# Side-chain changes in a minibinder against a PAP2 family protein

The target is a PAP2 family protein from Alcanivoracaceae.

Target sequence: MLIQAGDFISSNARYVAHAHAAAHKDIDGTLQLILANHAGRWTKAWLKDEVQRGRPDGTDQRSFPSGHTMKASVPAWYVTERYGWREGWPYHVGAAVAGAARVEQKRHYAEDVIGTHLLAWGVTRLVTGRDGAPPPVGVTVERGVRLHFFGAF

Starting binder sequence: VEEEEEERRRRRRIRLINRILVITLFDLFPSIKKVRDHGGHDGHDAIDDIFADLFELIILILLYIIVSR

In silico complex, binder last:
């Protein structure tokens, strides 16, 4: 039951978040969600190769970060960052279920799941703006003046 | 003034759509290779990623049409 629920959430949370953005008729938000999902996938892949943590079940060295948790956590943080906690909190419950399922399967440690959720927050925040305010994606302060110019982005 | 702001927003959205399209296509290629070469658990995650990439391509095409009007 838990494992099936976790797998369903991990595979489908992004689609639910897209439906959420569509209900808001949020073109910019939809584009940000797509970016967030790709950024999460890149970060996960890169860190799995760099960290090489052994899984609890001993099958390989790709325990951190949790892929299933990342797939659920990015949509959760997207909705929270873009539309607020009141709309986002059910997605975080879903991410917790997805993470718990992976721990139950011995595919990840609890700390992998927690760390992945926090990592998703950092990744998502880089590409997501609150409604009406664009994120400072790729922003580096150089002489100050150019920052305001890109902030209208 | 209002028309100029709308046109700037439209151009920004189109540029972003194009950049995301390139990103999506770039990520689709390794996912297909992974399914073809590995299968198993690695193939399962890659299949999820392929479906997501195809979904995103459809969304990007629809948004391009809407924004271009």
């Amino acid at each position: 039951m838990l494992i099936q629920a976790g797998d369903f959430i991990s595979s489908n949370a992004r689609y639910v978040a897209h439906a959420h953005a569509a209900a808001h008729k949020d073109i910019d938000g939809t584009l940000q969600l797509i970016l967030a999902n790709h950024a999460g996938r890149w970060t996960k892949a890169w860190l799995k190769d760099e960290v090489q943590r052994g899984r609890p079940d001993g099958t390989d060295q790709r325990s951190f970060p949790s892929g299933h948790t990342m797939k659920a956590s990015v949509p959760a943080w997207y909705v929270t960052e873009r539309y607020g906690w009141r709309e986002g909190w059910p997605y975080h419950v879903g991410a917790a279920v997805a993470g718990a399922a992976r721990v139950e399967q011995k595919r990840h440690y609890a700390e992998d799941v927690i760390g992945t959720h926090l990592l998703a927050w950092g990744v998502t925040r880089l590409v997501t703006g609150r409604d009406g305010a664009p994120p400072p994606v790729g922003v580096t302060v150089e002489r100050g003046v150019r920052l305001h110019f890109f902030g209208a982005f | 003034v209002e028309e100029e702001e709308e046109e700037r927003r439209r151009r920004r959205r189109i540029r972003l759509i194009n950049r995301i399209l390139v990103i999506t296509l770039f990520d689709l290629f390794p996912s297909i290779k992974k399914v073809r070469d590995h299968g198993g658990h690695d193939g399962h995650d890659a299949i999820d990623d392929i479906f997501a990439d195809l979904f995103e391509l459809i969304i990007l095409i629809l948004l391009y049409i809407i924004v271009s009007r």

All structures and outcomes here are computed predictions, and none comes from a binding measurement.

## 1. I17R and L63Q

With the starting binder as the template, I17R and L63Q decrease predicted affinity. In the template, Ile17 on binder helix 1 rests against target Leu31, while Leu63 on helix 2 meets target Ile27, Thr30 and Leu31. The mutant cannot be placed reliably on the target, so its contacts are unknown. Charged or polar side chains probably suit this largely hydrophobic patch poorly. The template is kept.

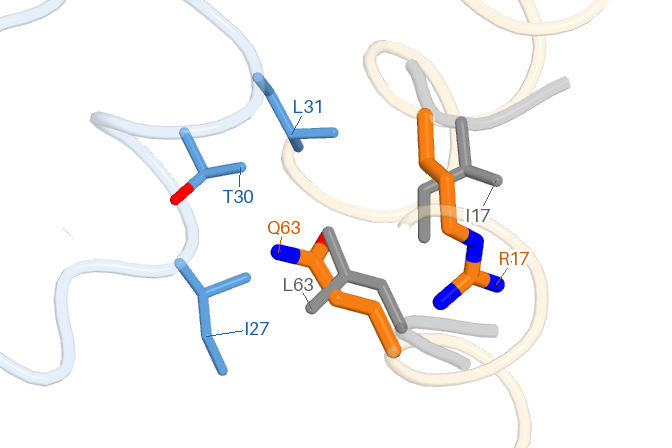
L63Q and I17R near target Ile27, Thr30 and Leu31, with old side chains in gray, new ones in orange and target residues in blue. Dashes in these pictures mark polar contacts in a single prediction; the text goes by what most predictions agree on, which may be fewer bonds.

## 2. D49E and I59V

The helix 2 changes D49E and I59V leave predicted affinity about the same. Binder Asp49 forms a salt bridge with target Arg41; the longer Glu49 still lies against Arg41 but pairs with target Lys44. Shortening Ile59 to valine gives up contact with target His18 and leaves only glancing contact with Thr30 and Ile34. Neither change is adopted.

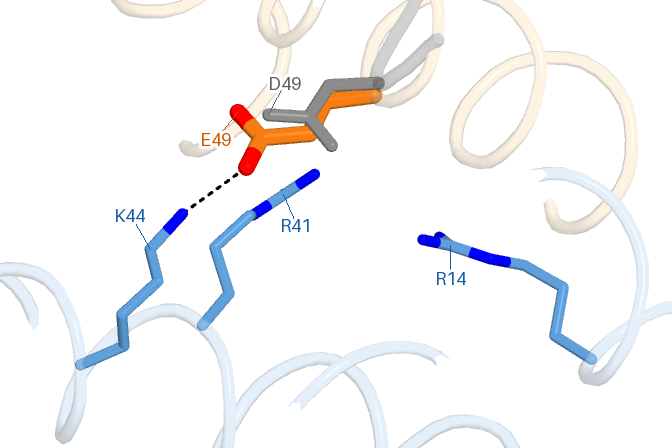
D49E beside target Arg14, Arg41 and Lys44.

## 3. R12F and L63Q

Combining R12F with L63Q lowers predicted affinity, and the template stands. Binder Arg12, on helix 1, has no lasting contact to lose, whereas Leu63 covers target Ile27, Thr30 and Leu31. Again, no reliable bound arrangement emerges. Both mutants with this behavior share L63Q, which points to the loss of leucine, although that change is not tested alone.

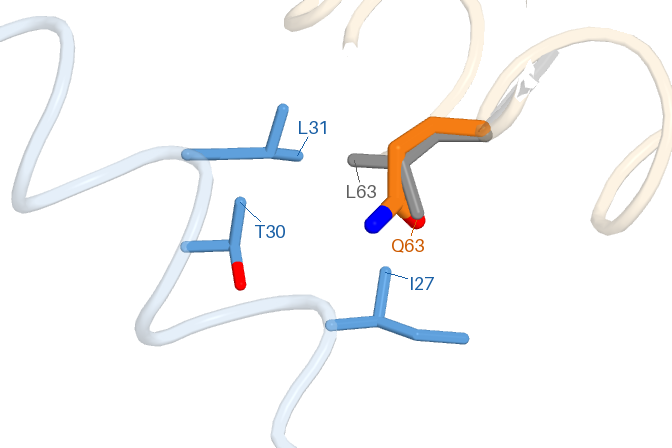
L63Q beside target Ile27, Thr30 and Leu31.

## 4. R19F and T24V

With R19F and T24V in helix 1, predicted affinity increases. Binder Arg19 has no regular partner, but Phe19 reaches Val139 on a target strand. Val24 keeps threonine's contact with target His38 while giving up its hydrogen bond. Elsewhere, binder Asp49 gains a salt bridge to target Arg14, and binder Asp27 loses its bridge to target Arg41. The added nonpolar contact may outweigh the polar losses. This mutant becomes the template.

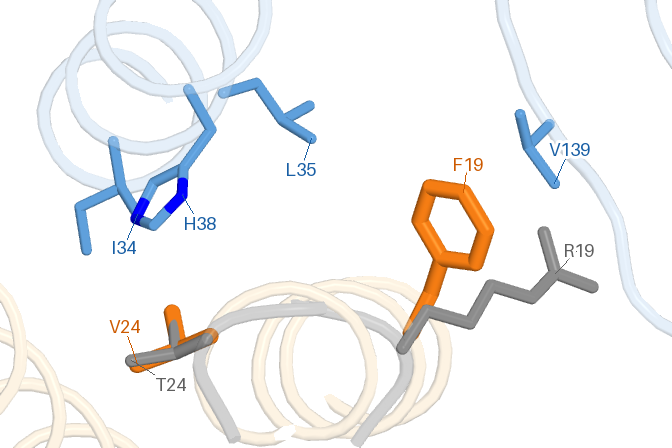
T24V and R19F with target Ile34, Leu35, His38 and Val139.

## 5. R13Q, R15P, I20L and E56D

The mutant carrying R13Q, R15P, I20L and E56D shows essentially unchanged predicted affinity. Binder Gln13 replaces a salt bridge to target Asp28 with a hydrogen bond and also touches Leu31. The other positions keep their target partners: Val141 for Pro15; Leu31, Ile34 and Leu35 for Leu20; Ile34 and His38 for Asp56. Binder Asp49 loses target Arg14, and binder Ile59 loses target His18, with no evident net cost. The template is retained.

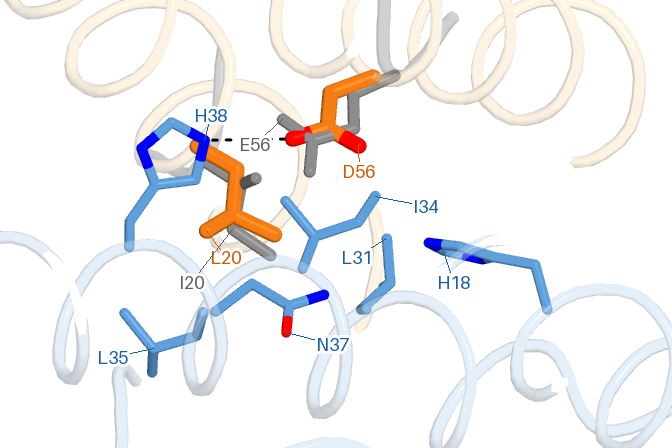
I20L and E56D with target His18, Leu31, Ile34, Leu35 and His38.

## 6. E2P, R15E and V22G

E2P, R15E and V22G, all in helix 1, raise predicted affinity and are carried forward. Binder positions 2 and 22 make no persistent target contact before or after. Arg15 lies against target Val141, whereas Glu15 only grazes target Thr140. These contacts do not explain the gain.

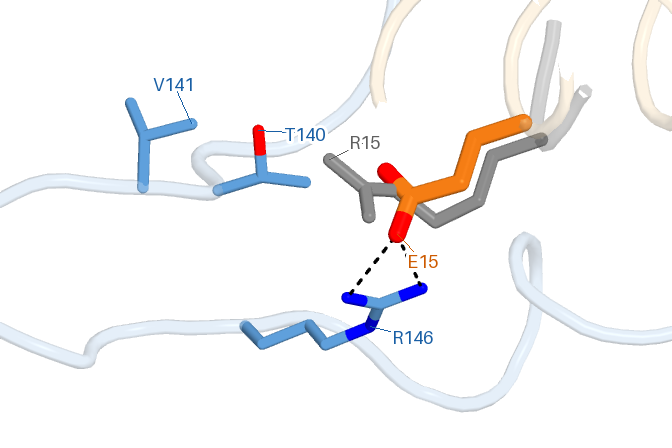
R15E near target Thr140, Val141 and Arg146.

## 7. R13Q, L16M, I20L and F51R

Together, R13Q, L16M, I20L and F51R increase predicted affinity, giving a new template. Binder Met16 keeps leucine's contact with target Leu31 and extends to Leu35, as a flexible nonpolar chain can. Gln13 again trades a salt bridge for a hydrogen bond to target Asp28, and Leu20 keeps isoleucine's partners. On helix 2, Arg51 merely brushes target Tyr15, as Phe51 does. Binder Asp49 loses target Arg14, and binder Leu63 loses target Leu31.

R13Q and I20L also occur in the neutral mutant 5, so L16M is a plausible contributor, but the differing backgrounds prevent a firm assignment.

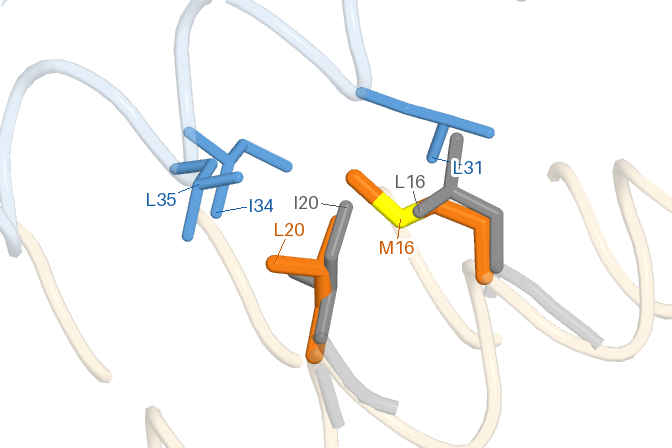
I20L and L16M against target Leu31, Ile34 and Leu35.

## 8. R9I, L20F and D49E

After R9I, L20F and D49E, predicted affinity decreases sharply. Binder Phe20 meets the same target residues as leucine (Leu31, Ile34 and Leu35), but its neighbors on helix 1 suffer: Gln13, Met16 and Val24 lose their packing against target Ile27, Leu35 and His38, respectively. The bulky ring may be wedging the helix out of position. Ile9 loses arginine's faint contact with target Asp28. Glu49 pairs with target Arg41 and Lys44 and, being tolerated in mutant 2, is a less likely cause. The mutant is discarded.

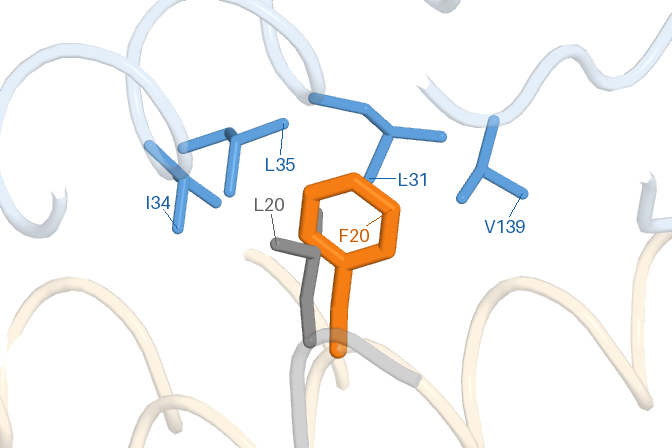
L20F among target Leu31, Ile34, Leu35 and Val139.

## 9. V1S and D48E

V1S and D48E bring an increase in predicted affinity, and both enter the template. The binder's first residue has no settled target contact in either form. On helix 2, Glu48 preserves aspartate's hydrogen bond to target Ser11 and salt bridge to Lys71, while elsewhere binder Glu15 loses contact with target Val141. The longer acid may reach its partners more comfortably, but no new contact accounts for the result.

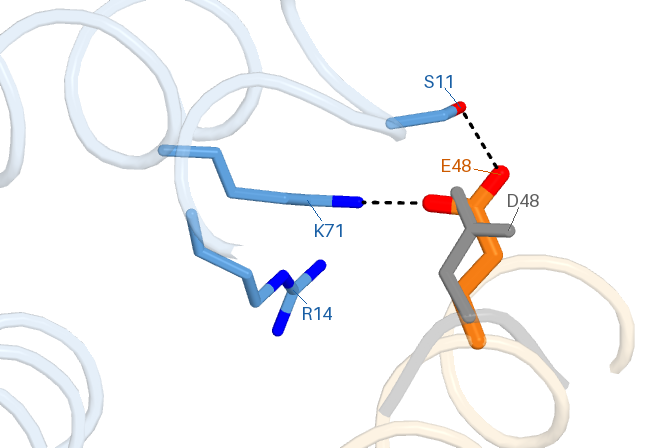
D48E with target Ser11, Arg14 and Lys71.

## 10. I17F, A52M and L63F

Introducing I17F, A52M and L63F causes a large decrease in predicted affinity. Binder Phe17 loses isoleucine's contact with target Leu31. Phe63 keeps target Ile27 but loses Thr30, and binder Val67 parts from Ile27. Met52 retains alanine's contact with target Arg14 and backbone hydrogen bond to Tyr15, and adds packing against Tyr15. All three side chains are larger, yet the hydrophobic patch is less well covered, suggesting that shape matters as well as hydrophobicity. The template stays.

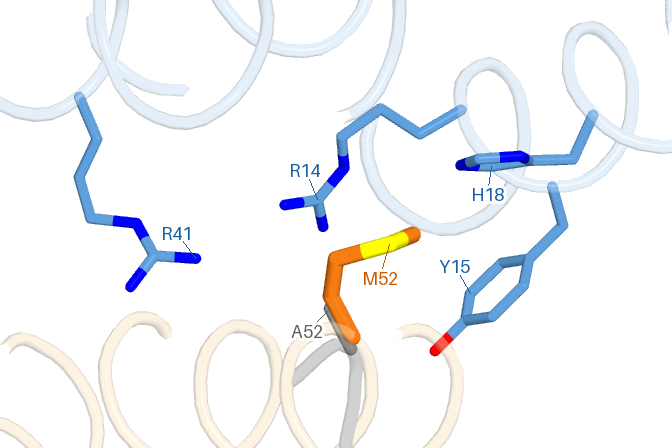
A52M near target Arg14, Tyr15, His18 and Arg41.

## 11. L28F, H38K and H41E

The binder changes L28F, H38K and H41E raise predicted affinity. His41, on binder helix 2, has no stable partner, but Glu41 forms salt bridges with target Arg102 and Arg107. Binder positions 28, in helix 1, and 38, in the connecting loop, remain without regular contacts. Farther away, binder Glu15 regains target Val141, and Phe19 adds target Val145. Placing an acid beside these arginines is the likeliest explanation, though its effect is not isolated. The mutant takes over as template.

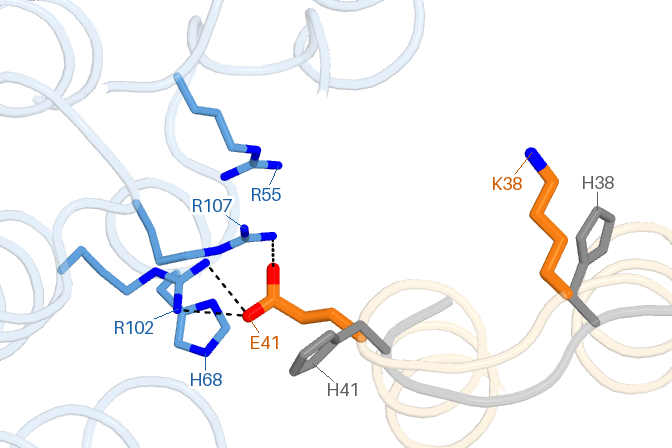
H41E and H38K with target Arg55, His68, Arg102 and Arg107.

## 12. E15P, H44A and I59V

With E15P, H44A and I59V, predicted affinity holds about level. Binder Pro15 gives up target Val141 and only skims Val139. Position 44 stays unengaged, and either residue at 59 just reaches target Thr30 and Ile34. Other shifts may offset one another: binder Arg12 replaces Arg9 as the salt-bridge partner of target Asp28, Met16 gains target Val139, Asp49 gains target Lys71, and Phe19 loses target Val145. The changes are not kept.

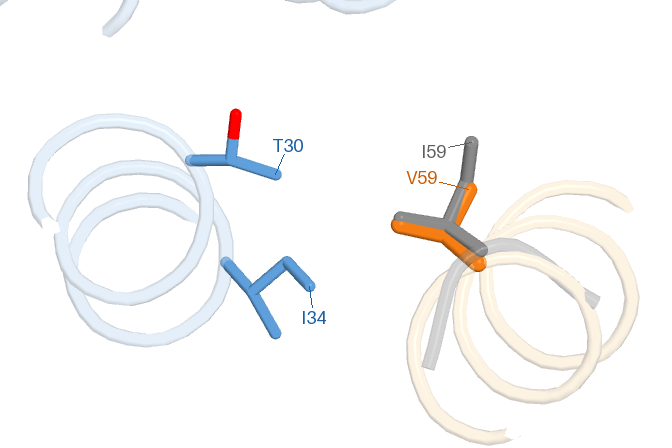
I59V beside target Thr30 and Ile34.

## 13. E15D, D53E and E56K

E15D, D53E and E56K decrease predicted affinity steeply and are dropped. Binder Asp15 adds a hydrogen bond to the backbone of target Val141, and Glu53 preserves the salt bridge to target Arg41. Lys56, like glutamate, touches target Ile34 and hydrogen-bonds to His38, but it brings a positive charge close to Arg41. Although binder Ser31 gains a hydrogen bond to that arginine, binder Glu41 loses its bridges to target Arg102 and Arg107, and Asp45 its bridge to target Lys71. Repulsion at position 56 plausibly disturbs charge pairing along helix 2.

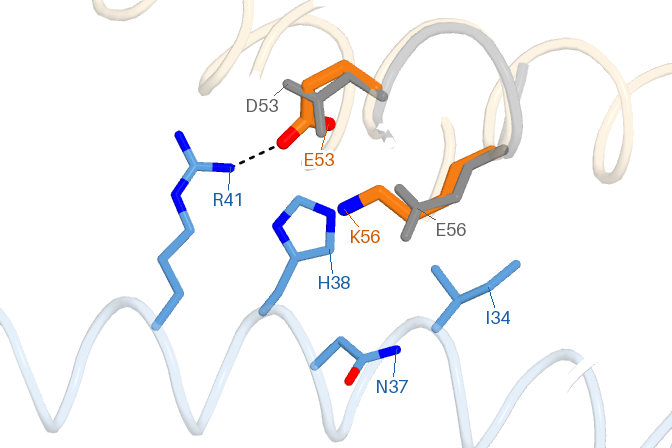
E56K and D53E with target Ile34, Asn37, His38 and Arg41.

## 14. R11A and K34R

R11A and K34R make no appreciable difference to predicted affinity. Neither of these helix 1 positions engages the target consistently, with the old side chain or the new, which fits the neutral result. The template is unchanged.

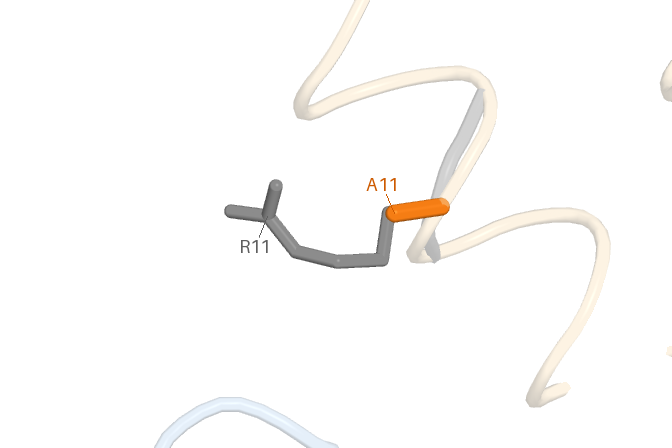
R11A, with no target residue near enough to be drawn.

## 15. E5A and I59V

For E5A with I59V, predicted affinity is much the same, and neither change is retained. Binder position 5 has no sustained target contact, and Val59, like Ile59, lies at the fringe of target Thr30 and Ile34. I59V has now appeared in three neutral mutants, suggesting that isoleucine's extra carbon contributes little here.

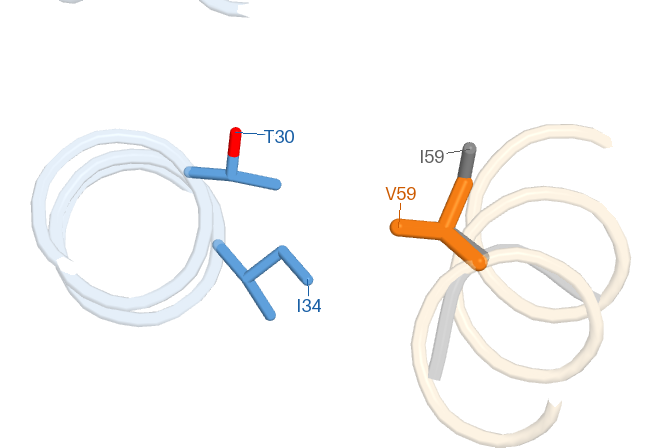
I59V near target Thr30 and Ile34.

## 16. R9K, A52E and E56Q

R9K, A52E and E56Q produce no clear shift in predicted affinity. Binder Glu52 keeps alanine's contacts and adds salt bridges to target Arg14 and Arg41, plus a hydrogen bond to Asn37. Binder Glu48 also pairs with target Arg14. Against this, Lys9 loses arginine's bridge to target Asp28, and Gln56 removes a negative charge while still contacting target Ile34 and His38. The effects may cancel, or the cost of stripping water from charged groups may absorb the gain. The template remains.

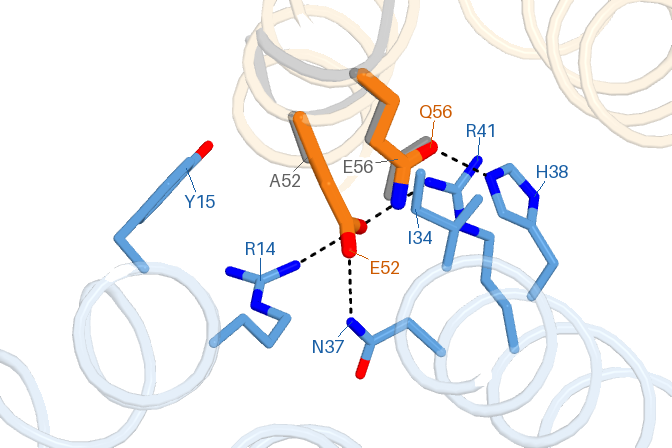
A52E and E56Q with target Arg14, Tyr15, Ile34, Asn37, His38 and Arg41.

## 17. F19N, S31R, E48R and A52E

When F19N, S31R, E48R and A52E are combined, predicted affinity decreases. Binder Asn19 loses the ring's contacts with target Val139 and Val145 and scarcely reaches Thr140. Arg31 puts positive charge near target Arg41, which serine only brushes. Arg48 loses glutamate's hydrogen bond to target Ser11 and faces Lys71 with a like charge, and binder Asp45 loses its bridge to that lysine.

Glu52 pairs with target Arg14, Arg41 and Lys71, and binder Asp49 and Glu56 gain polar contacts, but these apparently cannot offset the repulsion and lost packing. The mutant is set aside.

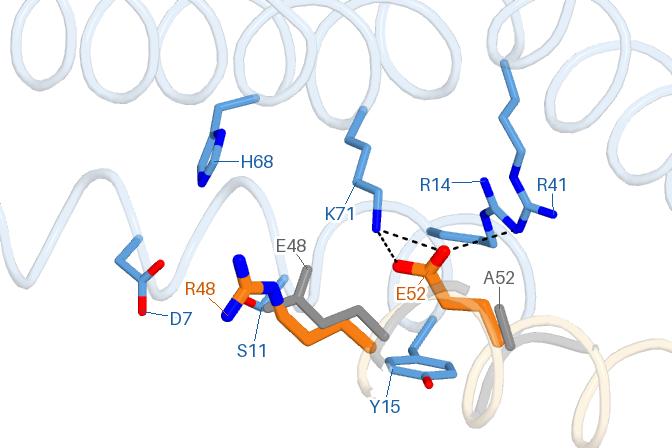
A52E and E48R with target Ser11, Arg14, Tyr15, Arg41 and Lys71.

## The resulting design

Mutant 11 is the best design overall, with predicted affinity far above the starting binder's and a confidently modelled interface. It accumulates the changes of mutants 4, 6, 7, 9 and 11.

Final binder sequence: SPEEEEERRRRRQIEMINFLLGIVLFDFFPSIKKVRDKGGEDGHDAIEDIRADLFELIILILLYIIVSR

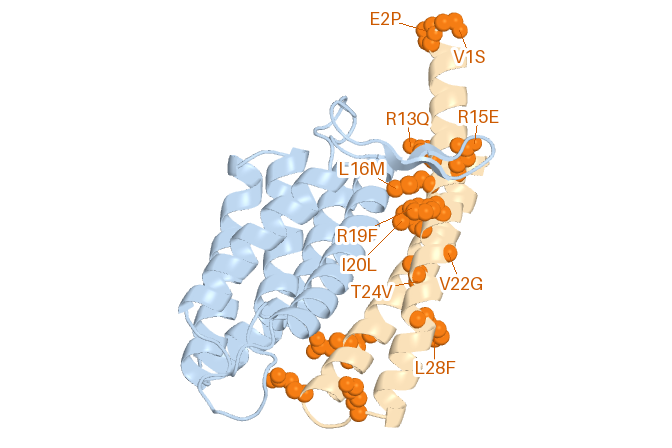
The final complex, with the target pale blue, the binder pale orange and side chains that differ from the start as orange spheres.

## What the target favors

The predictions favor aliphatic side chains or methionine at binder positions 16, 17, 20, 60, 63 and 67, covering target Ile27, Leu31, Ile34 and Leu35. Binder Phe19 extends this nonpolar surface to target Val139 and Val145. Binder Ile23, against target His38 and Trp42, and Phe55, against target Tyr15 and His18, also belong to the interface, though neither is varied.

Opposite the target's basic residues, the predictions favor acids: binder position 41 for Arg102 and Arg107, positions 45 and 48 for Lys71, and positions 27, 49 and 53 for Arg41. Binder position 56 appears to accept glutamate, aspartate or glutamine as a hydrogen-bond partner for target His38. Additional salt bridges from position 52 bring no demonstrated benefit.

Because every mutant combines changes, the cautions are inferences. The predictions argue against polar replacements at binder positions 17, 19 and 63, phenylalanine at 17, 20 and 63, and positive charge at 31, 48 and 56.